# Side-chain edits in a nanobody against PemK

Our target is the bacterial growth inhibitor PemK: MVKPVAGEIVVIPFPRTDSGKRRPALVIADLPGEDLILCQITSRAHSDAFSVPLTSSDFERGQLPQPGFIRPQRLFSVEQHVILHSVGKVTTEKFDEVFKRVRELFVD

Our starting binder is a nanobody of 116 residues: QLQLVESGGGLVQAGGSMRLSCAASGTGYPVYMGWHRQAPGKQRELVAKIVFGAPEADDSVKGRFTISRDNTKNTVYLQMNSLKVEDTAVYYCAAVPVSDFKKRYWGQGTQVTVSS

Folding the sequences together gives this model.
């Protein structure tokens, strides 16, 4: 599989075990080698200040079955081989909105 | 878990240049690397940072200082040009690893002294 790039939405097996649960995540950055930085996507609405709505108009290509929320504060890393497949890519505008919030998590 | 080693500091004449290096080792890729400085009697202040590969320098040094990173060595550099006496300070490297976004690691610092 070609290594996903920033802005792609990928499907990963959700953690703890190989339970078969699968979750979408937004690629924030690719790192040297096989590593990627992802952030959580959830279908649940949250009242926190960081979550970013994700709707059908935010996709450059592809889609999700239902609207969701990107959670920039829920960052994690995976190796590329963990990714099951890509389901699309967000617009540059949506990615920039999310990336700005990711950078704001780092205190000066 | 992360260890940071600064190098390159020392004495330099005003108007001169100096390059600081900071090598990160340990667990977790550092997604944030940056430089802060503290002059005697002053608060530690940000000089420049790289966050997910995006460099940013504080306005007070913009145009004179440039931050860059060699990802193959997990090393960040601070190129300091047109140095002024007020740039005299201890310069500290900071990093945040991907393994623990809540934890900022610091080096021991390197002294930069700019003489007139």
């Amino acid at each position: 599989m070609v290594k996903p790039v920033a802005g792609e939405i990928v499907v990963i097996p959700f953690p703890r075990t190989d339970s078969g649960k699968r979750r979408p995540a937004l690629v924030i950055a690719d790192l040297p080698g096989e590593d990627l930085i992802l952030c959580q996507i959830t279908s649940r609405a949250h009242s926190d200040a960081f979550s970013v709505p994700l709707t059908s108009s935010d996709f450059e290509r592809g889609q999700l079955p239902q609207p969701g929320f990107i959670r920039p504060q829920r960052l994690f890393s995976v190796e590329q081989h963990v990714i099951l497949h890509s389901v699309g890519k967000v617009t540059t505008e949506k990615f920039d909105e999310v990336f700005k919030r990711v950078r704001e998590l780092f205190v000066d | 878990q992360l260890q940071l080693v600064e190098s390159g500091g020392g004495l330099v004449q005003a108007g001169g240049s100096m390059r600081l290096s900071c090598a990160a080792s340990g667990t977790g890729y550092p997604v944030y690397m940056g430089w802060h400085r503290q002059a005697p009697g002053k608060q530690r202040e940000l000089v420049a940072k790289i966050v997910f590969g995006a460099p940013e320098a504080d306005d007070s040094v913009k145009g004179r200082f440039t931050i860059s990173r060699d990802n193959t060595k997990n090393t960040v550099y601070l190129q300091m040009n047109s140095l002024k006496v007020e740039d005299t300070a201890v310069y500290y490297c900071a990093a945040v690893p991907v393994s623990d976004f809540k934890k900022r690691y610091w080096g021991q610092g390197t002294q930069v002294t700019v003489s007139s």

We number each chain sequentially, without an antibody numbering scheme. All structures and outcomes here are computed: we judge each variant by its predicted interface, and nothing is measured at the bench.

Let's look at the site. PemK offers a largely hydrophobic surface, with A29, L31, P32, I37 and L75 on strands and F99, V102 and L105 on a helix. That helix also carries the positively charged R103, and the chain ends in a loop holding F106 and the acidic D108.

The nanobody meets this surface with all three of its binding loops: CDR1, CDR2 and CDR3. We compare each variant with the best design so far, which we call the baseline.

## 1. Y29F

Y29F leaves predicted affinity about where it was. This CDR1 residue lies against the target's L31 and P32 as either tyrosine or phenylalanine, which suggests that the hydroxyl adds little here. The starting design remains our baseline.

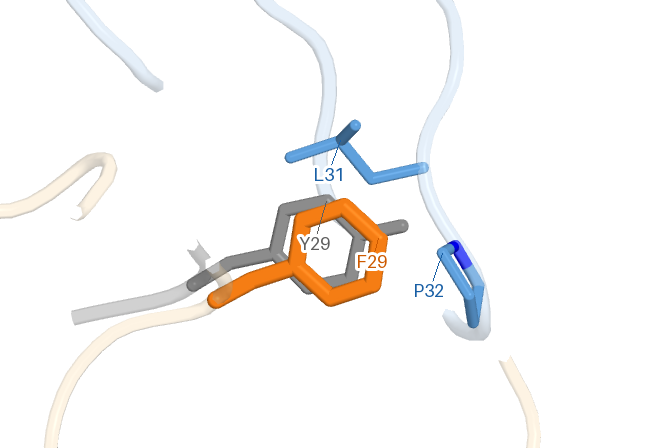
Y29F beside the target's L31 and P32, with the old side chain in gray, the new one in orange and target residues in blue. Dashes in these pictures mark polar contacts in a single prediction; only those that persist from model to model count as bonds in the text.

## 2. Y32W+V96F

With Y32W+V96F, predicted affinity is essentially unchanged. Both positions, one in CDR1 and one in CDR3, touch the target's F106 before and after. Elsewhere, the binder's K49 and R104 gain contacts with PemK's D108, while its V51 and F101 lose the target's F106 and L75, respectively. Gains and losses may simply cancel, and we keep neither edit.

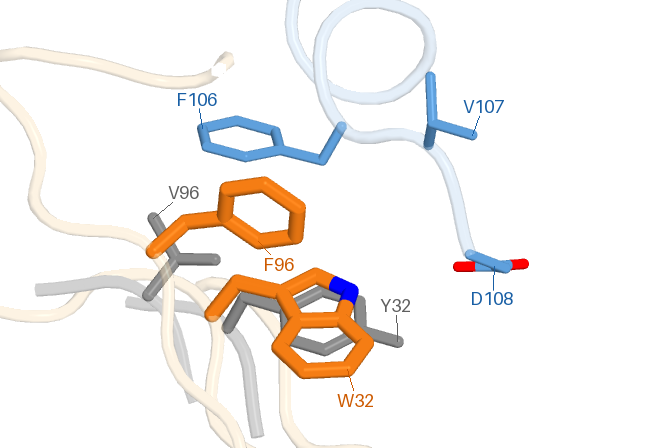
Y32W+V96F with the target's F106, V107 and D108.

## 3. V51E

V51E is predicted to destabilize the complex. In the baseline, this CDR2 valine rests against the target's R103 and F106. You might expect glutamate to pair with that arginine, but it cannot be placed reliably, so we have no new contacts to read. One possibility is that a charge is costly so close to the F106 ring. Valine stays.

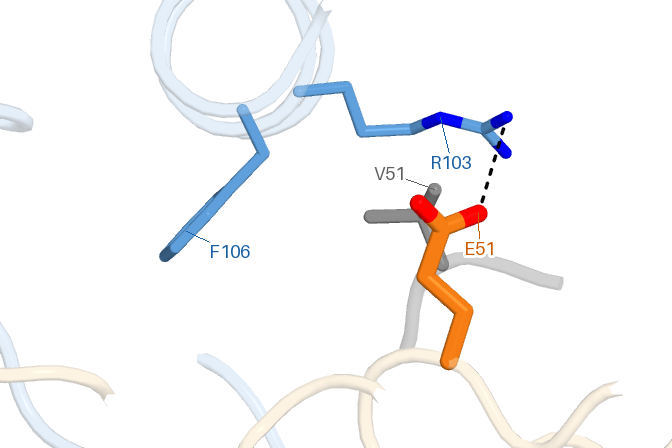
V51E with the target's R103 and F106.

## 4. V31W+F101S

For V31W+F101S, predicted affinity is much lower. V31 in CDR1 normally touches the target's F106, and F101 in CDR3 touches its L75. The placement of both replacements is uncertain. Tryptophan could crowd the interface, and serine could give up a useful hydrophobic contact, but we cannot separate the two effects. We drop both.

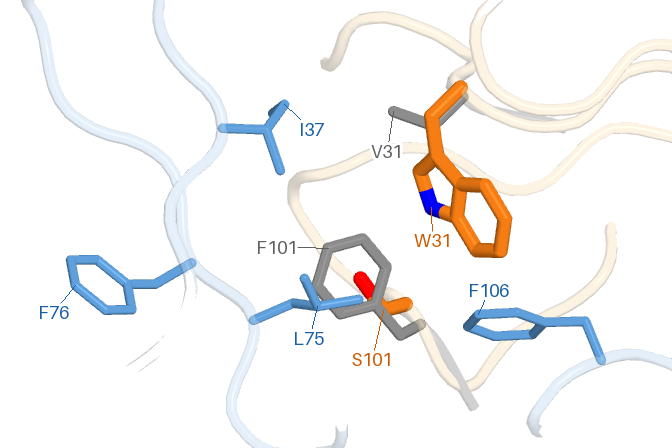
V31W+F101S with the target's I37, L75, F76 and F106.

## 5. F101W

F101W is predicted to stabilize the complex greatly. Where phenylalanine touches the target's L75, tryptophan lies against its Q73, L105 and F106 and forms a hydrogen bond to the Q73 backbone. The indole offers a broader surface and an NH donor, and both plausibly help in this setting.

The neighbours adjust too. The binder's Y32 gains a hydrogen bond to PemK's D108, and its V98 picks up PemK's L75, although contacts with the target's P32 and R103 are lost. F101W enters the baseline.

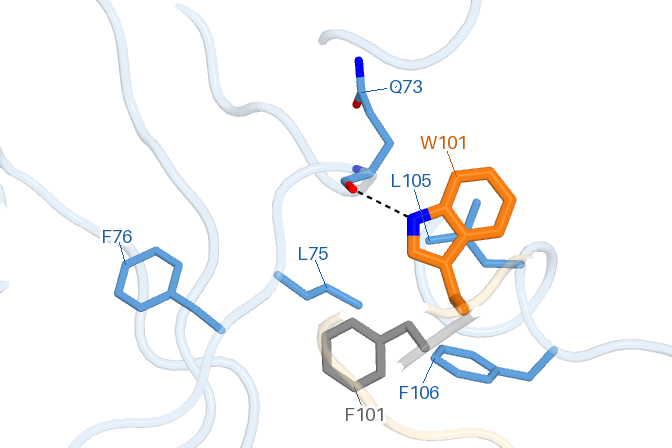
F101W among the target's Q73, L75, F76, L105 and F106.

## 6. W101L

With W101L, predicted affinity is lower. Leucine touches only the target's L75, and its side chain cannot donate the hydrogen bond to Q73. The binder's E56 gains a salt bridge with PemK's R103, but its Y32, L46 and K49 lose contacts with PemK's D108. The cost may therefore reflect both the smaller side chain and a looser hold on the target's tail. We stay with tryptophan.

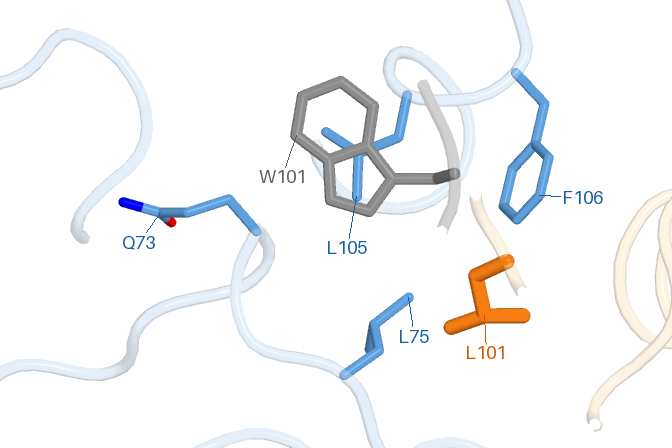
W101L with the target's Q73, L75, L105 and F106.

## 7. V31M

V31M is predicted to destabilize the complex severely. Valine sits against the target's F106, whereas methionine reaches toward its L31 and I37 instead. Both side chains are hydrophobic, so shape is the likely issue: a short, branched residue seems to suit this space. That also fits the earlier variant containing V31W. We keep V31.

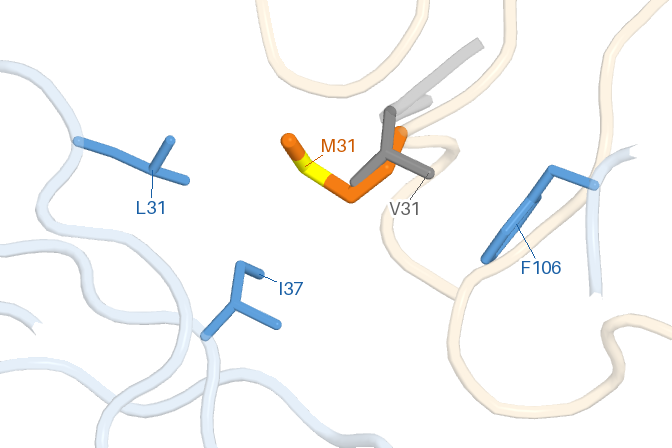
V31M with the target's L31, I37 and F106.

## 8. F52L+G53Y+A57Y

Predicted affinity is higher for F52L+G53Y+A57Y, all in CDR2. The binder's F52 spreads across the target's I28, A29, I37, F99, V102 and F106, and leucine retains only A29 and F99. Tyrosine at 53 adds a contact with PemK's F99 where glycine had no lasting one. Position 57 makes no stable target contact either way.

Nearby, the binder's K49 gains a hydrogen bond to the target's F106 backbone, while its V51 meets R103 and its A54 meets F99. Perhaps the loop as a whole settles better, but no single edit can take the credit. All three go forward.

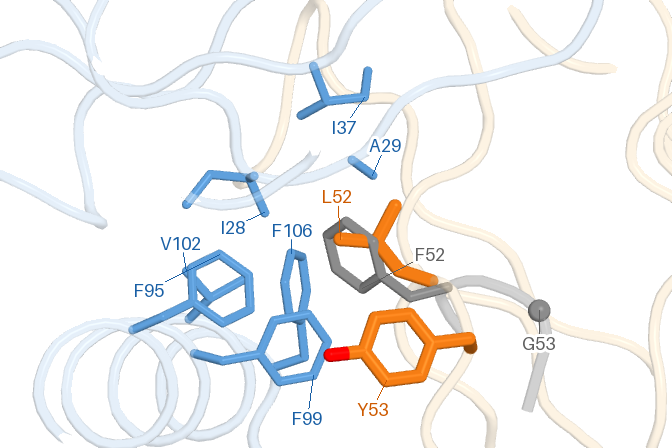
F52L+G53Y with target residues including A29, I37, F99 and F106.

## 9. Y29A+V98P

Y29A+V98P gives a far lower predicted affinity. In the baseline, Y29 covers the target's L31 and I37, and V98 in CDR3 sits against its I37, L75 and F76. Alanine only grazes L31, and proline just brushes L75 and S77. Both edits thin the packing on PemK's strands, and proline may also distort the loop. Either could be responsible, and neither is kept.

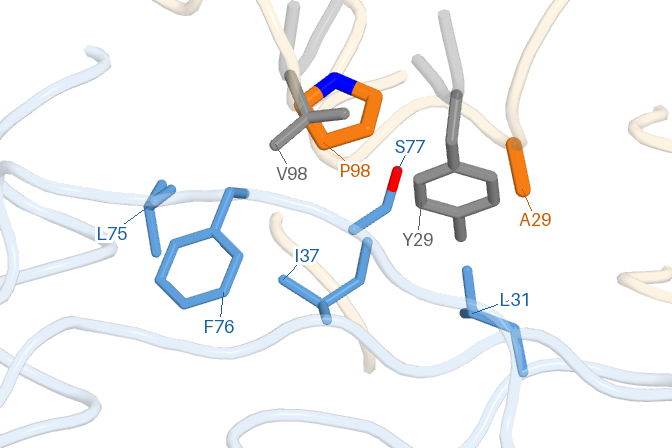
Y29A+V98P with the target's L31, I37, L75, F76 and S77.

## 10. Y53F+W101L

Y53F+W101L is predicted to stabilize the complex. Without its hydroxyl, the ring at 53 moves from the target's F99 to its L31. Leucine at 101 gives up the backbone hydrogen bond but touches PemK's Q73, L75 and F106.

Recall that W101L alone lowers predicted affinity in variant 6, where leucine reaches only L75 and contacts with the target's D108 slip. Here those contacts hold. The altered CDR2 may let leucine fit differently, or Y53F may outweigh its cost. Both edits join the baseline.

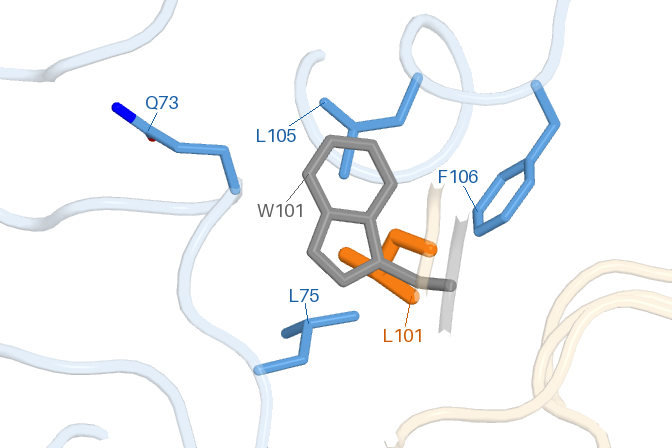
W101L beside the target's Q73, L75, L105 and F106.

## 11. Y29I+F53Y+V98W

For Y29I+F53Y+V98W, predicted affinity is sharply lower. Isoleucine at 29 loses the target's L31 and I37. Tyrosine at 53 leaves PemK's L31 for A29 and F99, and tryptophan at 98 trades its L75 and F76 for S77. Together the edits withdraw from several hydrophobic strand residues, which probably explains the loss. The baseline stands.

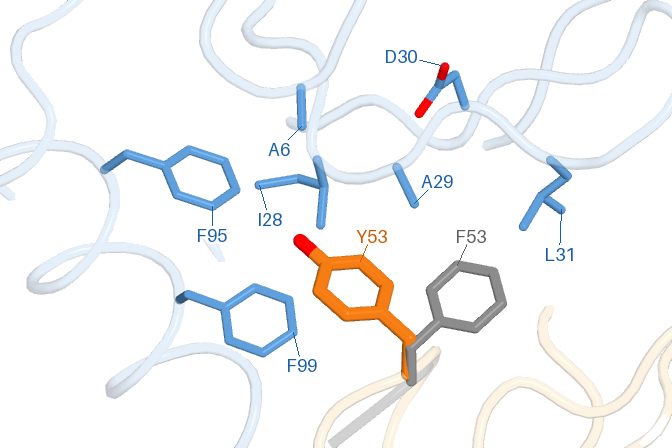
F53Y with target residues including A29, L31 and F99.

## 12. L52K

L52K is predicted to destabilize the complex strongly. Leucine sits against the target's A29 and F99, while lysine has no dependable modelled position. The likely reason is that this nonpolar patch offers little to compensate a charge for leaving water. We retain leucine.

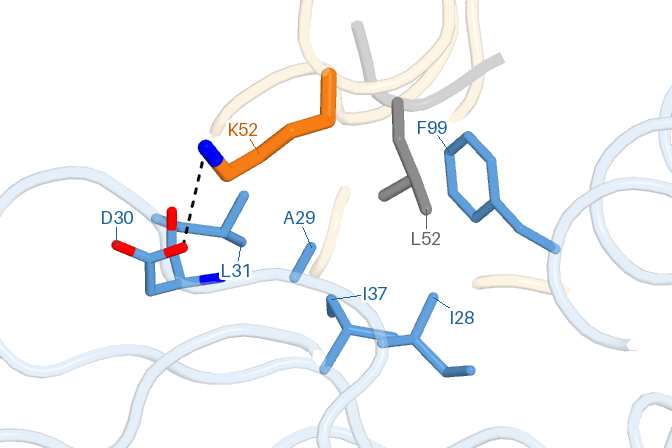
L52K with the target's I28, A29, D30, L31, I37 and F99.

## 13. G28S

G28S makes no appreciable difference to predicted affinity. Neither glycine nor serine at this CDR1 position stays in contact with PemK. A salt bridge appears between the binder's E56 and the target's R103, with no evident benefit. Glycine stays.

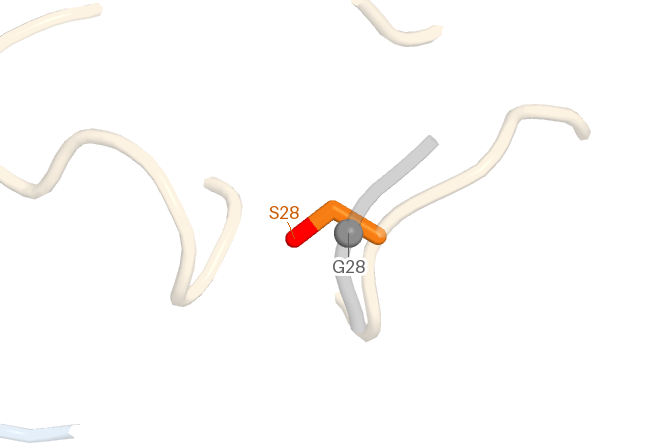
G28S, with no target residue near enough to be drawn.

## 14. Y29F+V51F

With Y29F+V51F, predicted affinity is much lower. Phenylalanine at 29 keeps the target's L31 but loses I37. At 51, the ring adds PemK's L75, F99 and V102 to the R103 and F106 that valine already touches, while the binder's Y32 loses its packing against the target's D108.

So touching more residues need not help. Since Y29F alone is neutral in the starting design, we may suspect crowding at 51, although the baseline has changed since then. We take neither edit.

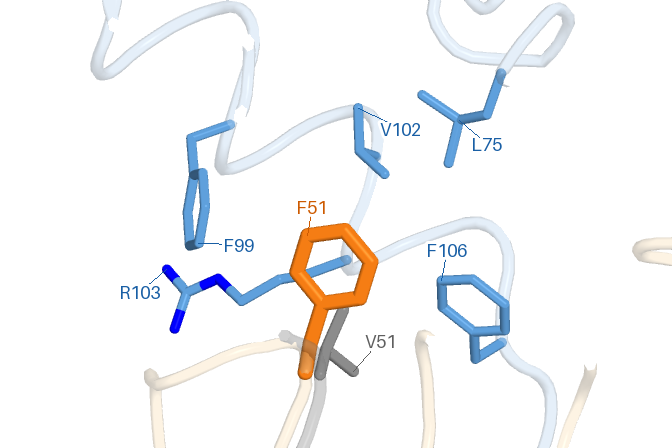
V51F among the target's L75, F99, V102, R103 and F106.

## 15. V96F+L101F

V96F+L101F is predicted to destabilize the complex. Position 96 still touches the target's F106, and position 101 exchanges its L75 for L105 while keeping Q73 and F106.

Now consider PemK's tail. The binder's K49 loses its hydrogen bond to the F106 backbone, its Y32 no longer rests against D108, and its R104 swaps a salt bridge with D108 for a backbone hydrogen bond. Two added rings may be disturbing this polar network. We keep V96 and L101.

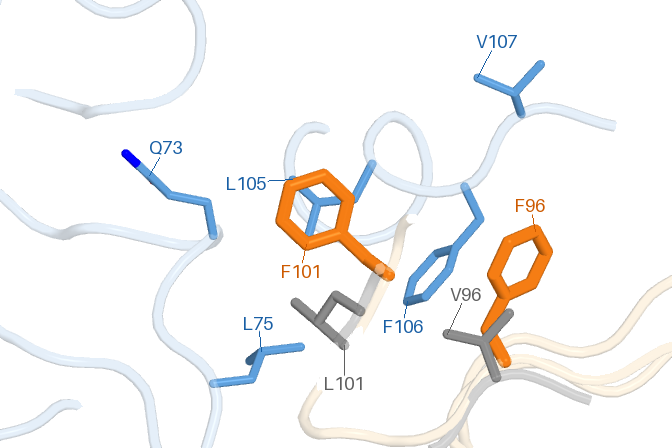
V96F+L101F with the target's Q73, L75, L105, F106 and V107.

## 16. Y29F+F53R+V98Y

Predicted affinity holds roughly level with Y29F+F53R+V98Y. Phenylalanine at 29 keeps the target's L31 and loses I37, and arginine at 53 gives up L31 without finding a steady partner. Tyrosine at 98 retains PemK's L75 and F76 and adds I37 and S77. That wider coverage may offset the losses, though the edits are not tested separately on this baseline. None is carried forward.

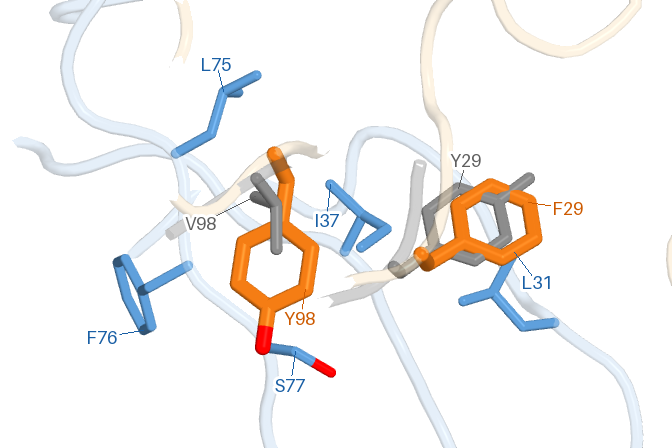
Y29F+V98Y with the target's L31, I37, L75, F76 and S77.

## What PemK asks of a binder

The best design overall is variant 10: QLQLVESGGGLVQAGGSMRLSCAASGTGYPVYMGWHRQAPGKQRELVAKIVLFAPEYDDSVKGRFTISRDNTKNTVYLQMNSLKVEDTAVYYCAAVPVSDLKKRYWGQGTQVTVSS

It differs from the start by F52L+G53F+A57Y+F101L. Its predicted affinity is much higher, and its interface is modelled with confidence.

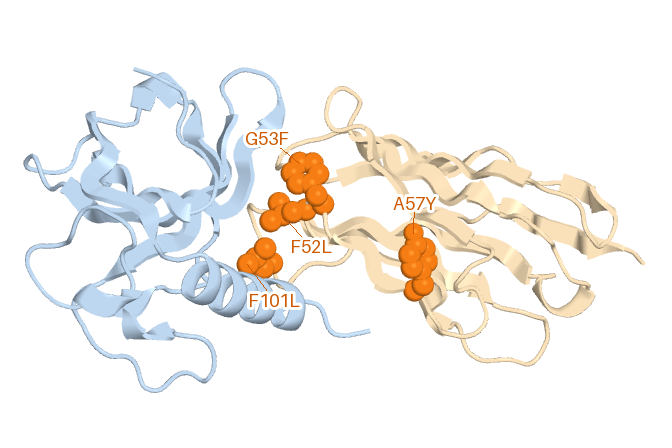
The whole final complex, with PemK in pale blue, the nanobody in pale orange and the side chains that differ from the start as orange spheres.

So what do the predictions favor? First, they favor a hydrophobic enclosure around the target's F106, made by the binder's V31, V51, V96 and L101. Compact valines suit 31 and 51, and variants that enlarge 96 bring no gain. The choice at 101 appears to depend on its surroundings: tryptophan leads in the single-edit comparisons, yet the best design carries leucine.

Second, they favor nonpolar cover for PemK's strands and helix. That means an aromatic ring at binder position 29 against the target's L31, leucine at 52 against A29 and F99, and a residue at 98 that holds L75 and F76, as valine or tyrosine does. The binder's F53 adds to this cover, though that position seems more tolerant.

Third, the favored design holds the target's tail with polar groups. The binder's Y32 and H36 form hydrogen bonds to PemK's D108, while its K49 and R104 make salt bridges to that residue and hydrogen bonds to the neighbouring backbone.

The predictions argue against glutamate at 51, lysine at 52 and longer side chains at 31. They also disfavor combinations that strip packing from 29 and 98, or that add bulk around the target's F106 at the expense of its contacts through D108.